# Mutating a minibinder against a bacterial SRPBCC family protein

The target, an SRPBCC family protein: MATIQREFDVPAAADAVWAALRDFGAVQALAPGFVTGCSLEESGTVRVVSFFNGLQVRERLVTLDEAARRIVYTASGGRTTHHNASVVVLPLAADSCRFVWTTDFLPDALAPAMAQMMDLGAQAMRSALTPPPR

The starting binder, 77 residues long: QNHVDISELDDEELRASYEMLRAAMRYLRERLEEMEASPDADPAALARYREYAAEFERDNGPYLRELEAELRRRARQ

Modelled complex:
């Protein structure tokens, strides 16, 4: 069983970051250029996501927990035989929060590829979620 | 960056690793070019992105060349 976690702090309120994250069909805006396309299926519970490298996966919403600011999804159509990913937004201060992204997957051999994708995705999301200076 | 030892990669893994890194470097370069061309780009965000892209190239550029060389070596066998 392999698990990869990436986290970063965002100088924005947790609710602002959560508003961006909870909109399941808007993932292209969350990670522009990293995600090159997104369409919704099954009444919005599945997103078909295309990435910069031509990969396309189907991501199914498992949990959307407003109180915890936590979203969970599972992906298929890639090389994983098991996949579960979660993002939680943790308030740090009025204008600061921590974005924590965790992916559990099999087979373990995919860990280098998963880490690379998550590193690039985290950079894209951190960039998109960071507000412009005043 | 933790790079897998190339000797541990089968042909399919080797090609996938090469294609992934090549696509990633192209993606980062194109994103940086878009930000540099934008009159509204935040200078601090641009500087941060520029450093990230440069670090990515330093960490992965040599490995990408090794992957390419090994792909060529296996193609001759």
């Amino acid at each position: 069983m392999a698990t990869i976690q990436r986290e970063f702090d965002v100088p924005a309120a947790a609710d602002a970051v959560w508003a961006a994250l909870r909109d399941f069909g808007a993932v292209q805006a969350l990670a522009p250029g990293f995600v090159t396309g997104c369409s919704l299926e099954e009444s919005g519970t599945v997103r078909v996501v295309s990435f910069f490298n031509g990969l396309q996966v189907r991501e199914r919403l498992v949990t959307l927990d407003e109180a915890a600011r936590r979203i969970v999804y599972t992906a298929s159509g890639g090389r994983t035989t098991h996949h579960n990913a979660s993002v939680v937004v943790l308030p740090l201060a009025a204008d600061s929060c921590r974005f924590v992204w965790t992916t559990d997957f099999l087979p373990d051999a995919l860990a280098p590829a998963m880490a690379q994708m998550m590193d690039l995705g985290a950079q894209a999301m951190r960039s998109a979620l960071t507000p412009p200076p005043r | 960056q933790n790079h897998v030892d190339i000797s541990e990669l089968d042909d399919e893994e080797l090609r996938a690793s090469y294609e992934m890194l090549r696509a990633a470097m192209r993606y980062l370069r194109e994103r940086l070019e878009e930000m540099e061309a934008s009159p509204d780009a935040d200078p601090a965000a641009l500087a941060r992105y520029r450093e990230y892209a440069a670090e990515f190239e330093r960490d992965n550029g040599p490995y990408l060349r090794e992957l390419e060389a090994e792909l060529r070596r296996r193609a001759r066998q």

Two binder helices lie against a site made of helix and loops. The target's helical part presents Pro112, Gln116, Met117, Asp119, Leu120 and Gln123, and its loops supply Gly33, Phe34, Phe52, Asn53, Arg79 and Pro133.

All structures and binding changes here are computed, and none has been checked by experiment. Each variant is compared with its parent, the best design so far.

## Arg31→Asn

Arg31, in binder helix 1, grazes target Pro32 and Gly33. Mutation to Asn seems to diminish predicted affinity greatly. Asn31 makes no lasting contact and the binder sits differently, though such light original contacts hardly explain so large a loss.

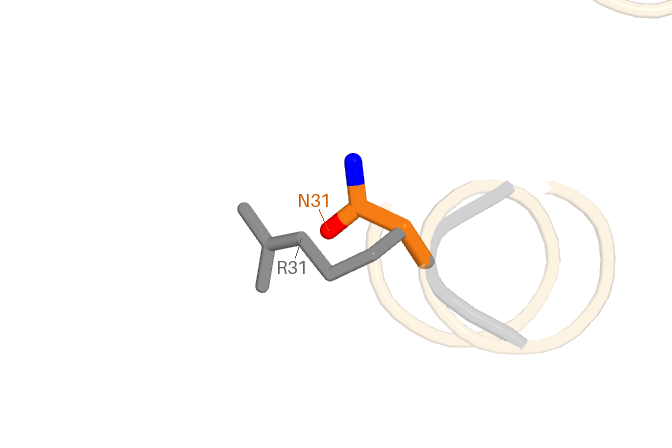
Arg31→Asn with the old binder laid onto the new pose, old side chain gray and new orange; target residues, blue elsewhere, are too distant to draw. The close-ups each come from a single predicted structure, whose polar contacts are dashed; the text goes by what most predictions agree on, which may be fewer bonds.

## Met20→Ile

Met20, in binder helix 1, rests against target Phe52, Gln116 and Met117. Ile here yields a much looser binder in the prediction. No reliable binding arrangement emerges, perhaps because this parent depends on methionine's flexible reach.

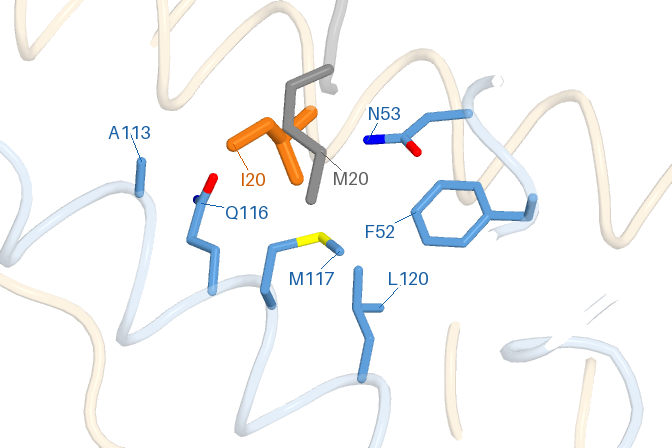
Met20→Ile near target Phe52, Gln116 and Met117.

## Ala24→Asp

Ala24, in binder helix 1, sits against target Phe52. If the binder takes on Asp here, its engagement is expected to be severely impaired. The variant cannot be placed with confidence, probably because a carboxylate is costly to bury in nonpolar surroundings.

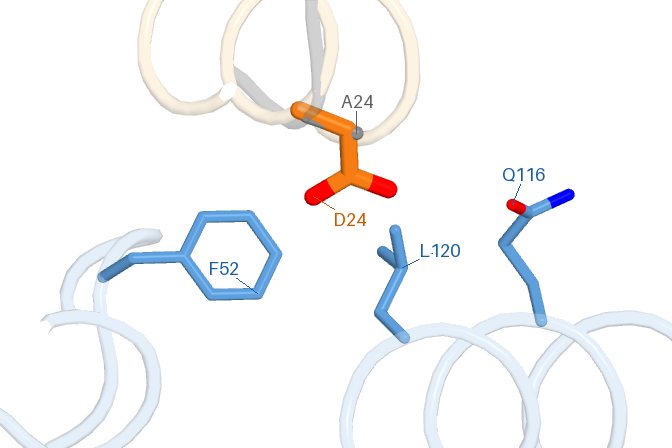
Ala24→Asp laid onto the parent's pose, with target Phe52, Gln116 and Leu120.

## Val4→Pro

Val4, in a binder loop, contacts target Pro112. Mutation to Pro seems to leave predicted affinity intact. Pro4 keeps that contact, suggesting that either compact nonpolar residue serves. The parent retains Val.

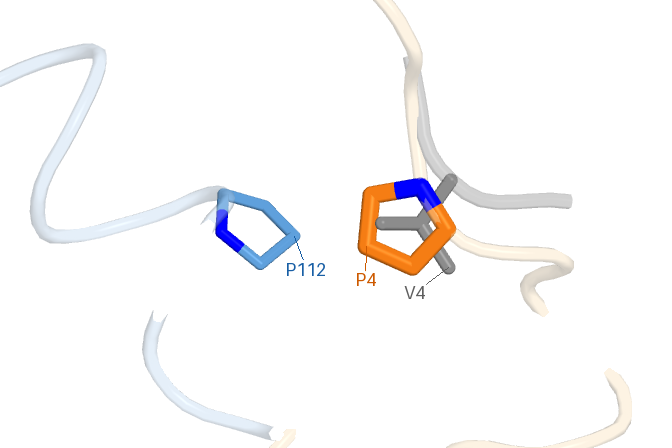
Val4→Pro beside target Pro112.

## Leu9→Phe

Leu9, in a binder loop, has no consistent target contact. Phe here is predicted to yield a tighter binder, which becomes the parent.

Phe9 only brushes target Ala109, so the benefit may be indirect. Binder Leu21 now meets target Gln116, binder Tyr27 reaches target Leu120, and binder Tyr52 hydrogen-bonds to the backbone of target Asp119. Binder Ala23 and Asp42 ease away from target Phe52 and Pro133, respectively.

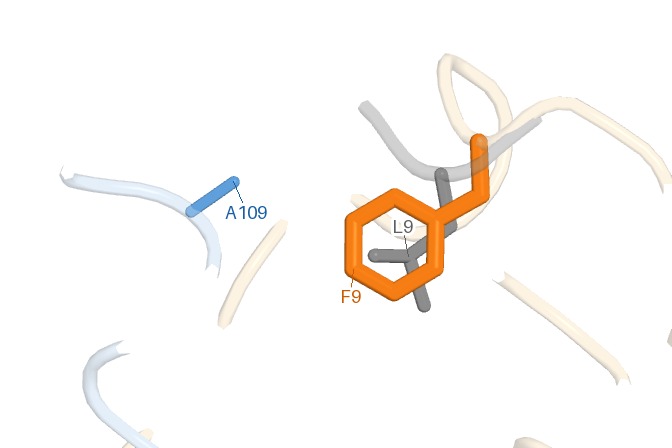
Leu9→Phe beside target Ala109, with the old binder laid onto the new pose.

## Ser17→Glu/Ala24→Phe/Tyr63→Trp

Binder Ser17 hydrogen-bonds to target Arg79, Ala24 grazes target Phe52 and Leu120, and Tyr63 in helix 2 leans on target Pro112. With all three mutations, modelled engagement is severely impaired.

The binder shifts: Glu17 hydrogen-bonds to target Gln116, Phe24 meets target Gly33, Phe34, Phe52 and Leu120, and Trp63 has no steady partner. These new contacts apparently cannot replace the old arrangement, but no single mutation can be blamed.

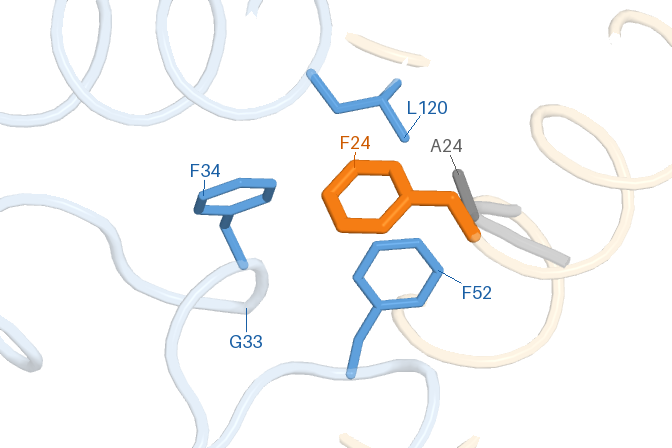
Ala24→Phe with target Gly33, Phe34, Phe52 and Leu120, the old binder laid onto the new pose.

## Glu13→Trp/Met20→Arg/Tyr63→Gln

Binder Glu13 skims target Arg79, Met20 lies against target Gln116 and Met117, and Tyr63 covers target Pro112. Together these mutations seem to diminish predicted affinity sharply. No dependable complex results. Making two packing residues polar is a plausible cause, although the effects are not separated.

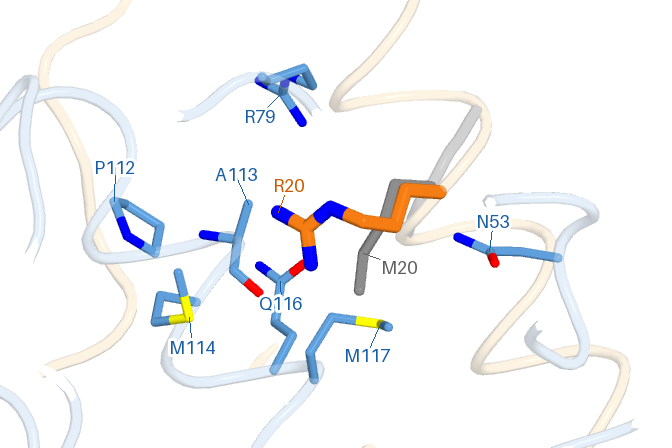
Met20→Arg laid onto the parent's pose, near target Arg79, Gln116 and Met117.

## Leu21→Thr/Leu28→Val/Ala53→Val

In binder helix 1, Leu21 contacts target Gln116 and Leu28 contacts target Leu120, while Ala53 in helix 2 has no regular target partner. The combination yields a tighter predicted binder and is carried forward.

Thr21 both nestles against target Gln116 and hydrogen-bonds to it, and binder Asn60 bonds to it too. Val28 only skims target Leu120, and Val53 stays off the interface. Binder Met20 loses its packing with target Gln116, as does binder Tyr52 with target Leu120. Polar partners for the glutamine may explain the gain, but no mutation is tested alone.

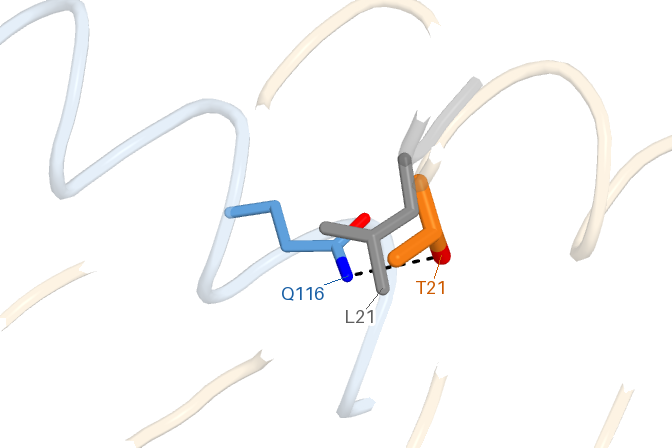
Leu21→Thr beside target Gln116.

## Met20→Ile alongside Thr21

Binder Met20 now rests on target Met117 alone. If this parent takes on Ile, its engagement is expected to be preserved. Ile20 meets target Ala113, and binder Glu12 gains a salt bridge with target Arg79. The contrast with the earlier Ile variant suggests that this interface relies less on methionine. The parent keeps Met20.

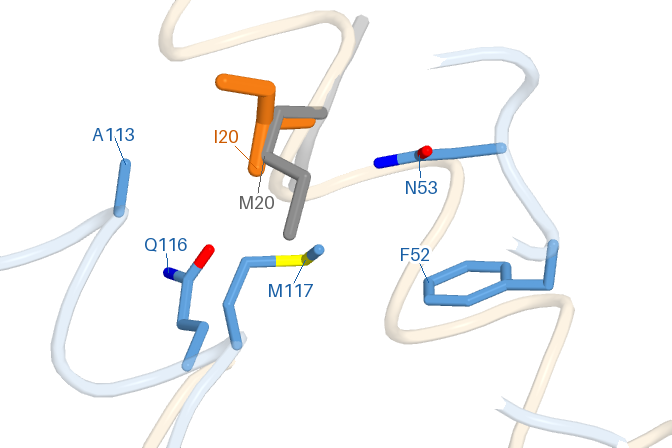
Met20→Ile near target Ala113, Gln116 and Met117.

## Tyr63→Ser

Binder Tyr63 lies against target Pro112. Mutation to Ser seems to diminish computed affinity greatly. Ser63 makes no lasting contact, and binder Val4 also leaves target Pro112. Binder Thr21 loses its packing with target Gln116, and Tyr27 its hydrogen bond to target Phe34. The ring probably helps seat the whole interface.

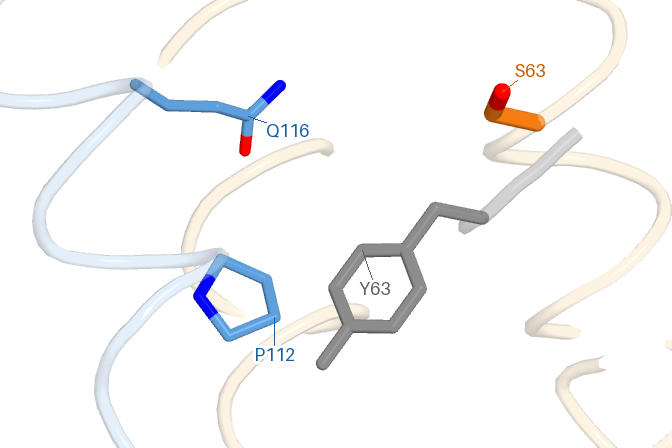
Tyr63→Ser with target Pro112 and Gln116.

## Ala24→Met

Binder Ala24 lightly touches target Phe52 and Leu120. Met here is predicted to yield a far looser binder, with no trustworthy placement. Since Asp and the Phe-containing variant also fare badly, limited room is a likely common cause.

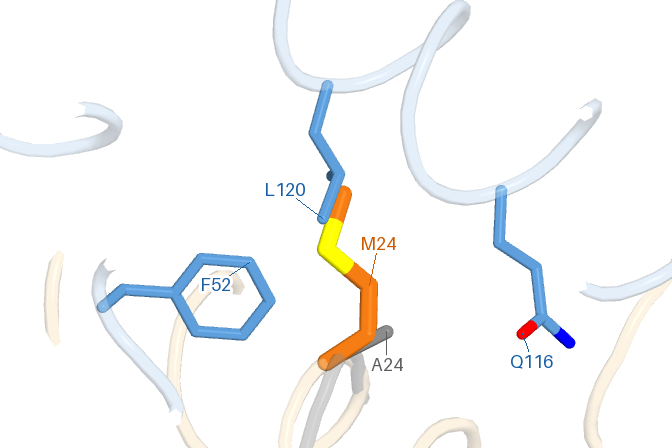
Ala24→Met laid onto the parent's pose, with target Phe52, Gln116 and Leu120.

## Tyr63→Arg

Binder Tyr63 contacts target Pro112. If the binder takes on Arg, its engagement is predicted to be severely impaired. No clear binding mode emerges. A long, charged chain apparently cannot replace a flat ring against proline.

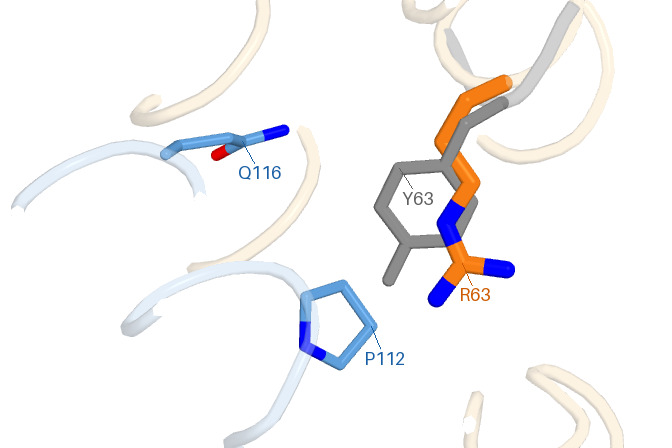
Tyr63→Arg laid onto the parent's pose, with target Pro112 and Gln116.

## Asp42→Ile

Asp42, in a binder loop, brushes target Pro133. Mutation to Ile seems to diminish predicted affinity. Ile42 actually packs more fully against that proline, so the contacts do not explain the loss.

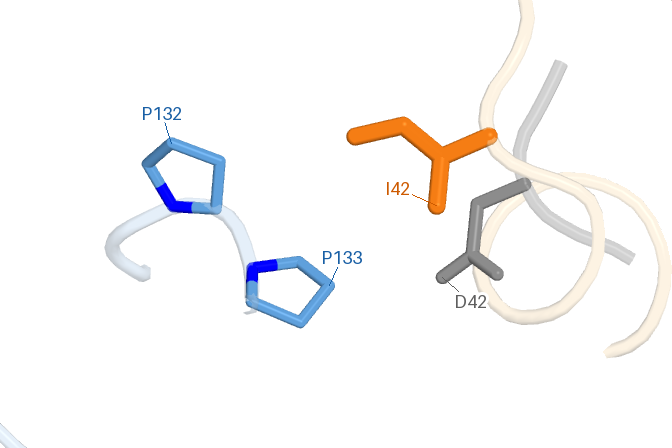
Asp42→Ile beside target Pro132 and Pro133.

## Phe56→Leu

Phe56, in binder helix 2, covers target Asp119 and Leu120. Leu here yields a looser binder in the model.

Leu56 only grazes target Leu120. Binder Tyr27 and Tyr52 lose their hydrogen bonds to the target backbone, and Thr21 its packing with target Gln116. Binder Glu13 and Met20 pick up target Ala109 and Gln116, respectively. The larger ring probably holds the helices in a better position.

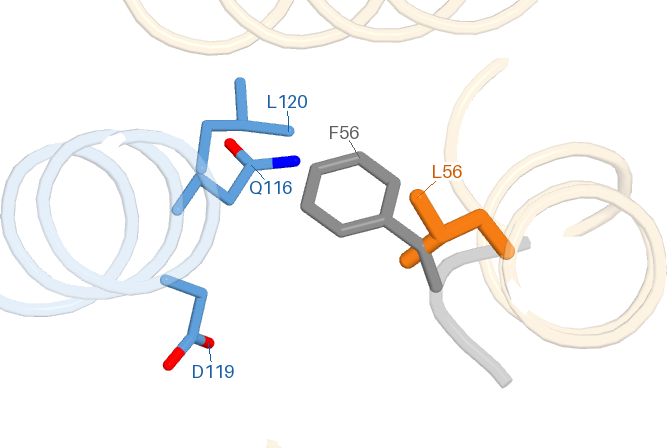
Phe56→Leu with target Gln116, Asp119 and Leu120.

## Thr21→Gln

Binder Thr21 sits against target Gln116 and hydrogen-bonds to it. With Gln instead, engagement is expected to be greatly impaired. The binder finds no convincing position. Glutamine can also form hydrogen bonds, but it may be too long for a space that accepts Thr or Leu.

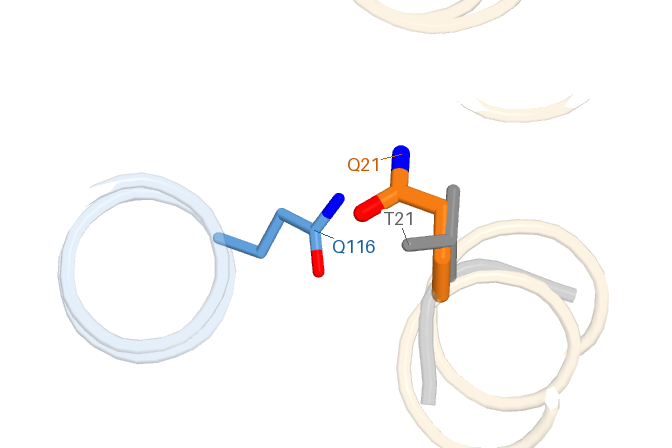
Thr21→Gln laid onto the parent's pose, beside target Gln116.

## Tyr27→Val

Tyr27, in binder helix 1, spans target Gly33, Phe34, Phe52 and Leu120 and hydrogen-bonds to the Phe34 backbone. Mutation to Val seems to diminish predicted affinity drastically. The binder's placement becomes uncertain, presumably because valine offers neither the ring's reach nor its hydroxyl.

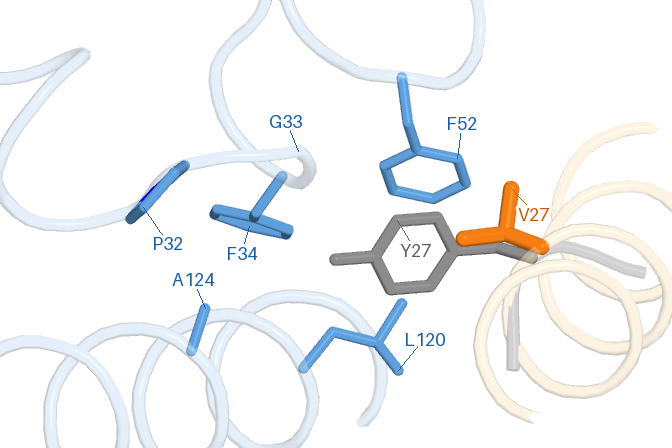
Tyr27→Val laid onto the parent's pose, near target Gly33, Phe34, Phe52 and Leu120.

## Tyr52→Phe

Tyr52, in binder helix 2, hydrogen-bonds to the backbone of target Asp119 and contacts target Gln123. Phe here yields a tighter predicted binder, which becomes the parent.

The new ring lies across target Asp119, Leu120 and Gln123, and binder Asn60 adds packing against target Gln116. Removing the hydroxyl may let the ring settle closer, outweighing the lost hydrogen bond.

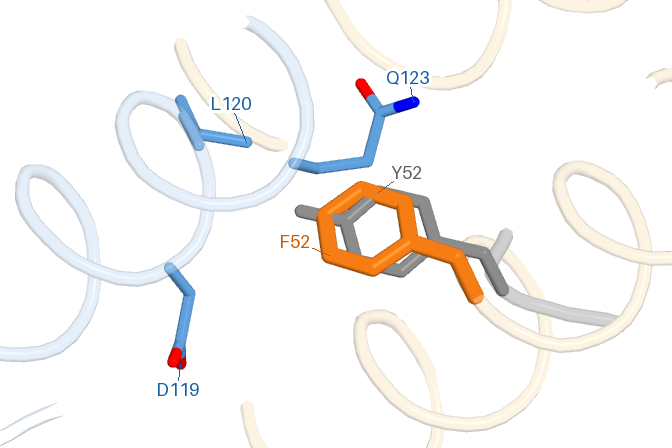
Binder Tyr52→Phe with target Asp119, Leu120 and Gln123.

## Ala23→Gly

Ala23, in binder helix 1, skims target Phe52 and Asn53. If the binder takes on Gly, its engagement is predicted to be preserved. Gly23 still brushes target Phe52, suggesting that the methyl group contributes little. The parent keeps Ala.

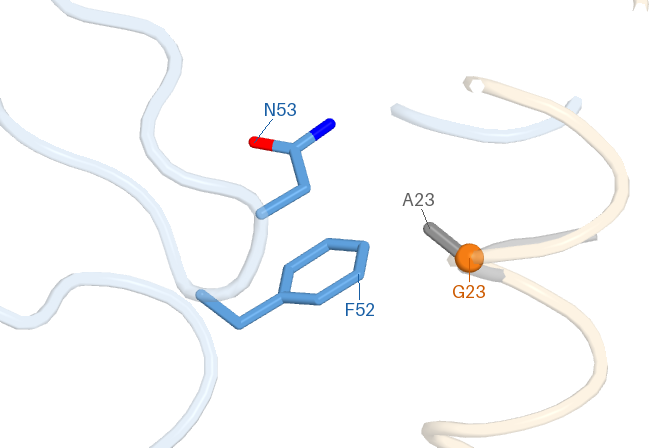
Ala23→Gly beside target Phe52 and Asn53.

## The final design

The best design carries Leu9→Phe/Leu21→Thr/Leu28→Val/Tyr52→Phe/Ala53→Val. It is predicted to bind far better than the start, with a confidently modelled interface.

Its sequence: QNHVDISEFDDEELRASYEMTRAAMRYVRERLEEMEASPDADPAALARYREFVAEFERDNGPYLRELEAELRRRARQ

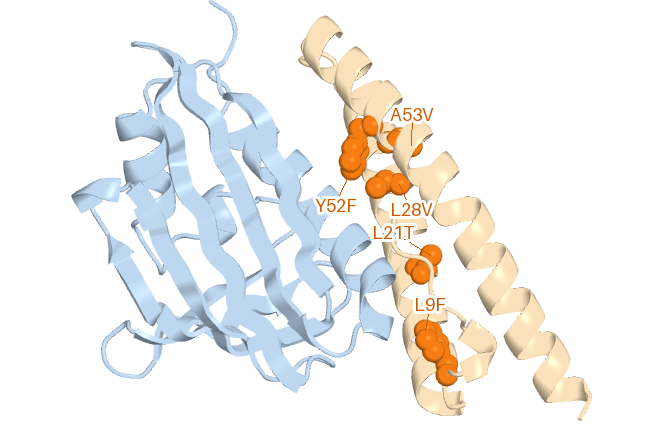
The final complex, target pale blue and binder pale orange, with side chains that differ from the start as orange spheres.

## What this target wants

The predictions favor an interface carried by aromatic binder residues. Tyr27 bridges the target's loops and Leu120 while bonding to the backbone of target Phe34. Phenylalanines at binder positions 52 and 56 cover the target helix around Asp119 and Leu120, and Tyr63 covers target Pro112. Phe at binder position 9 also helps, perhaps indirectly.

Among these rings, the favored design places short polar side chains: Thr21 and Asn60 for target Gln116, and Ser17 for target Arg79. Binder position 20 suits a nonpolar residue, with Met the safer choice across parents, and position 24 is best left as Ala. Positions 4 and 23 tolerate Pro and Gly, respectively.

The predictions argue against replacing the binder's rings at 27, 56 or 63 with nonaromatic side chains, adding bulk or charge at 24, or lengthening 21 to Gln. They also disfavor Asn at 31 and Ile at 42, so even a lightly contacting position is not necessarily free to change.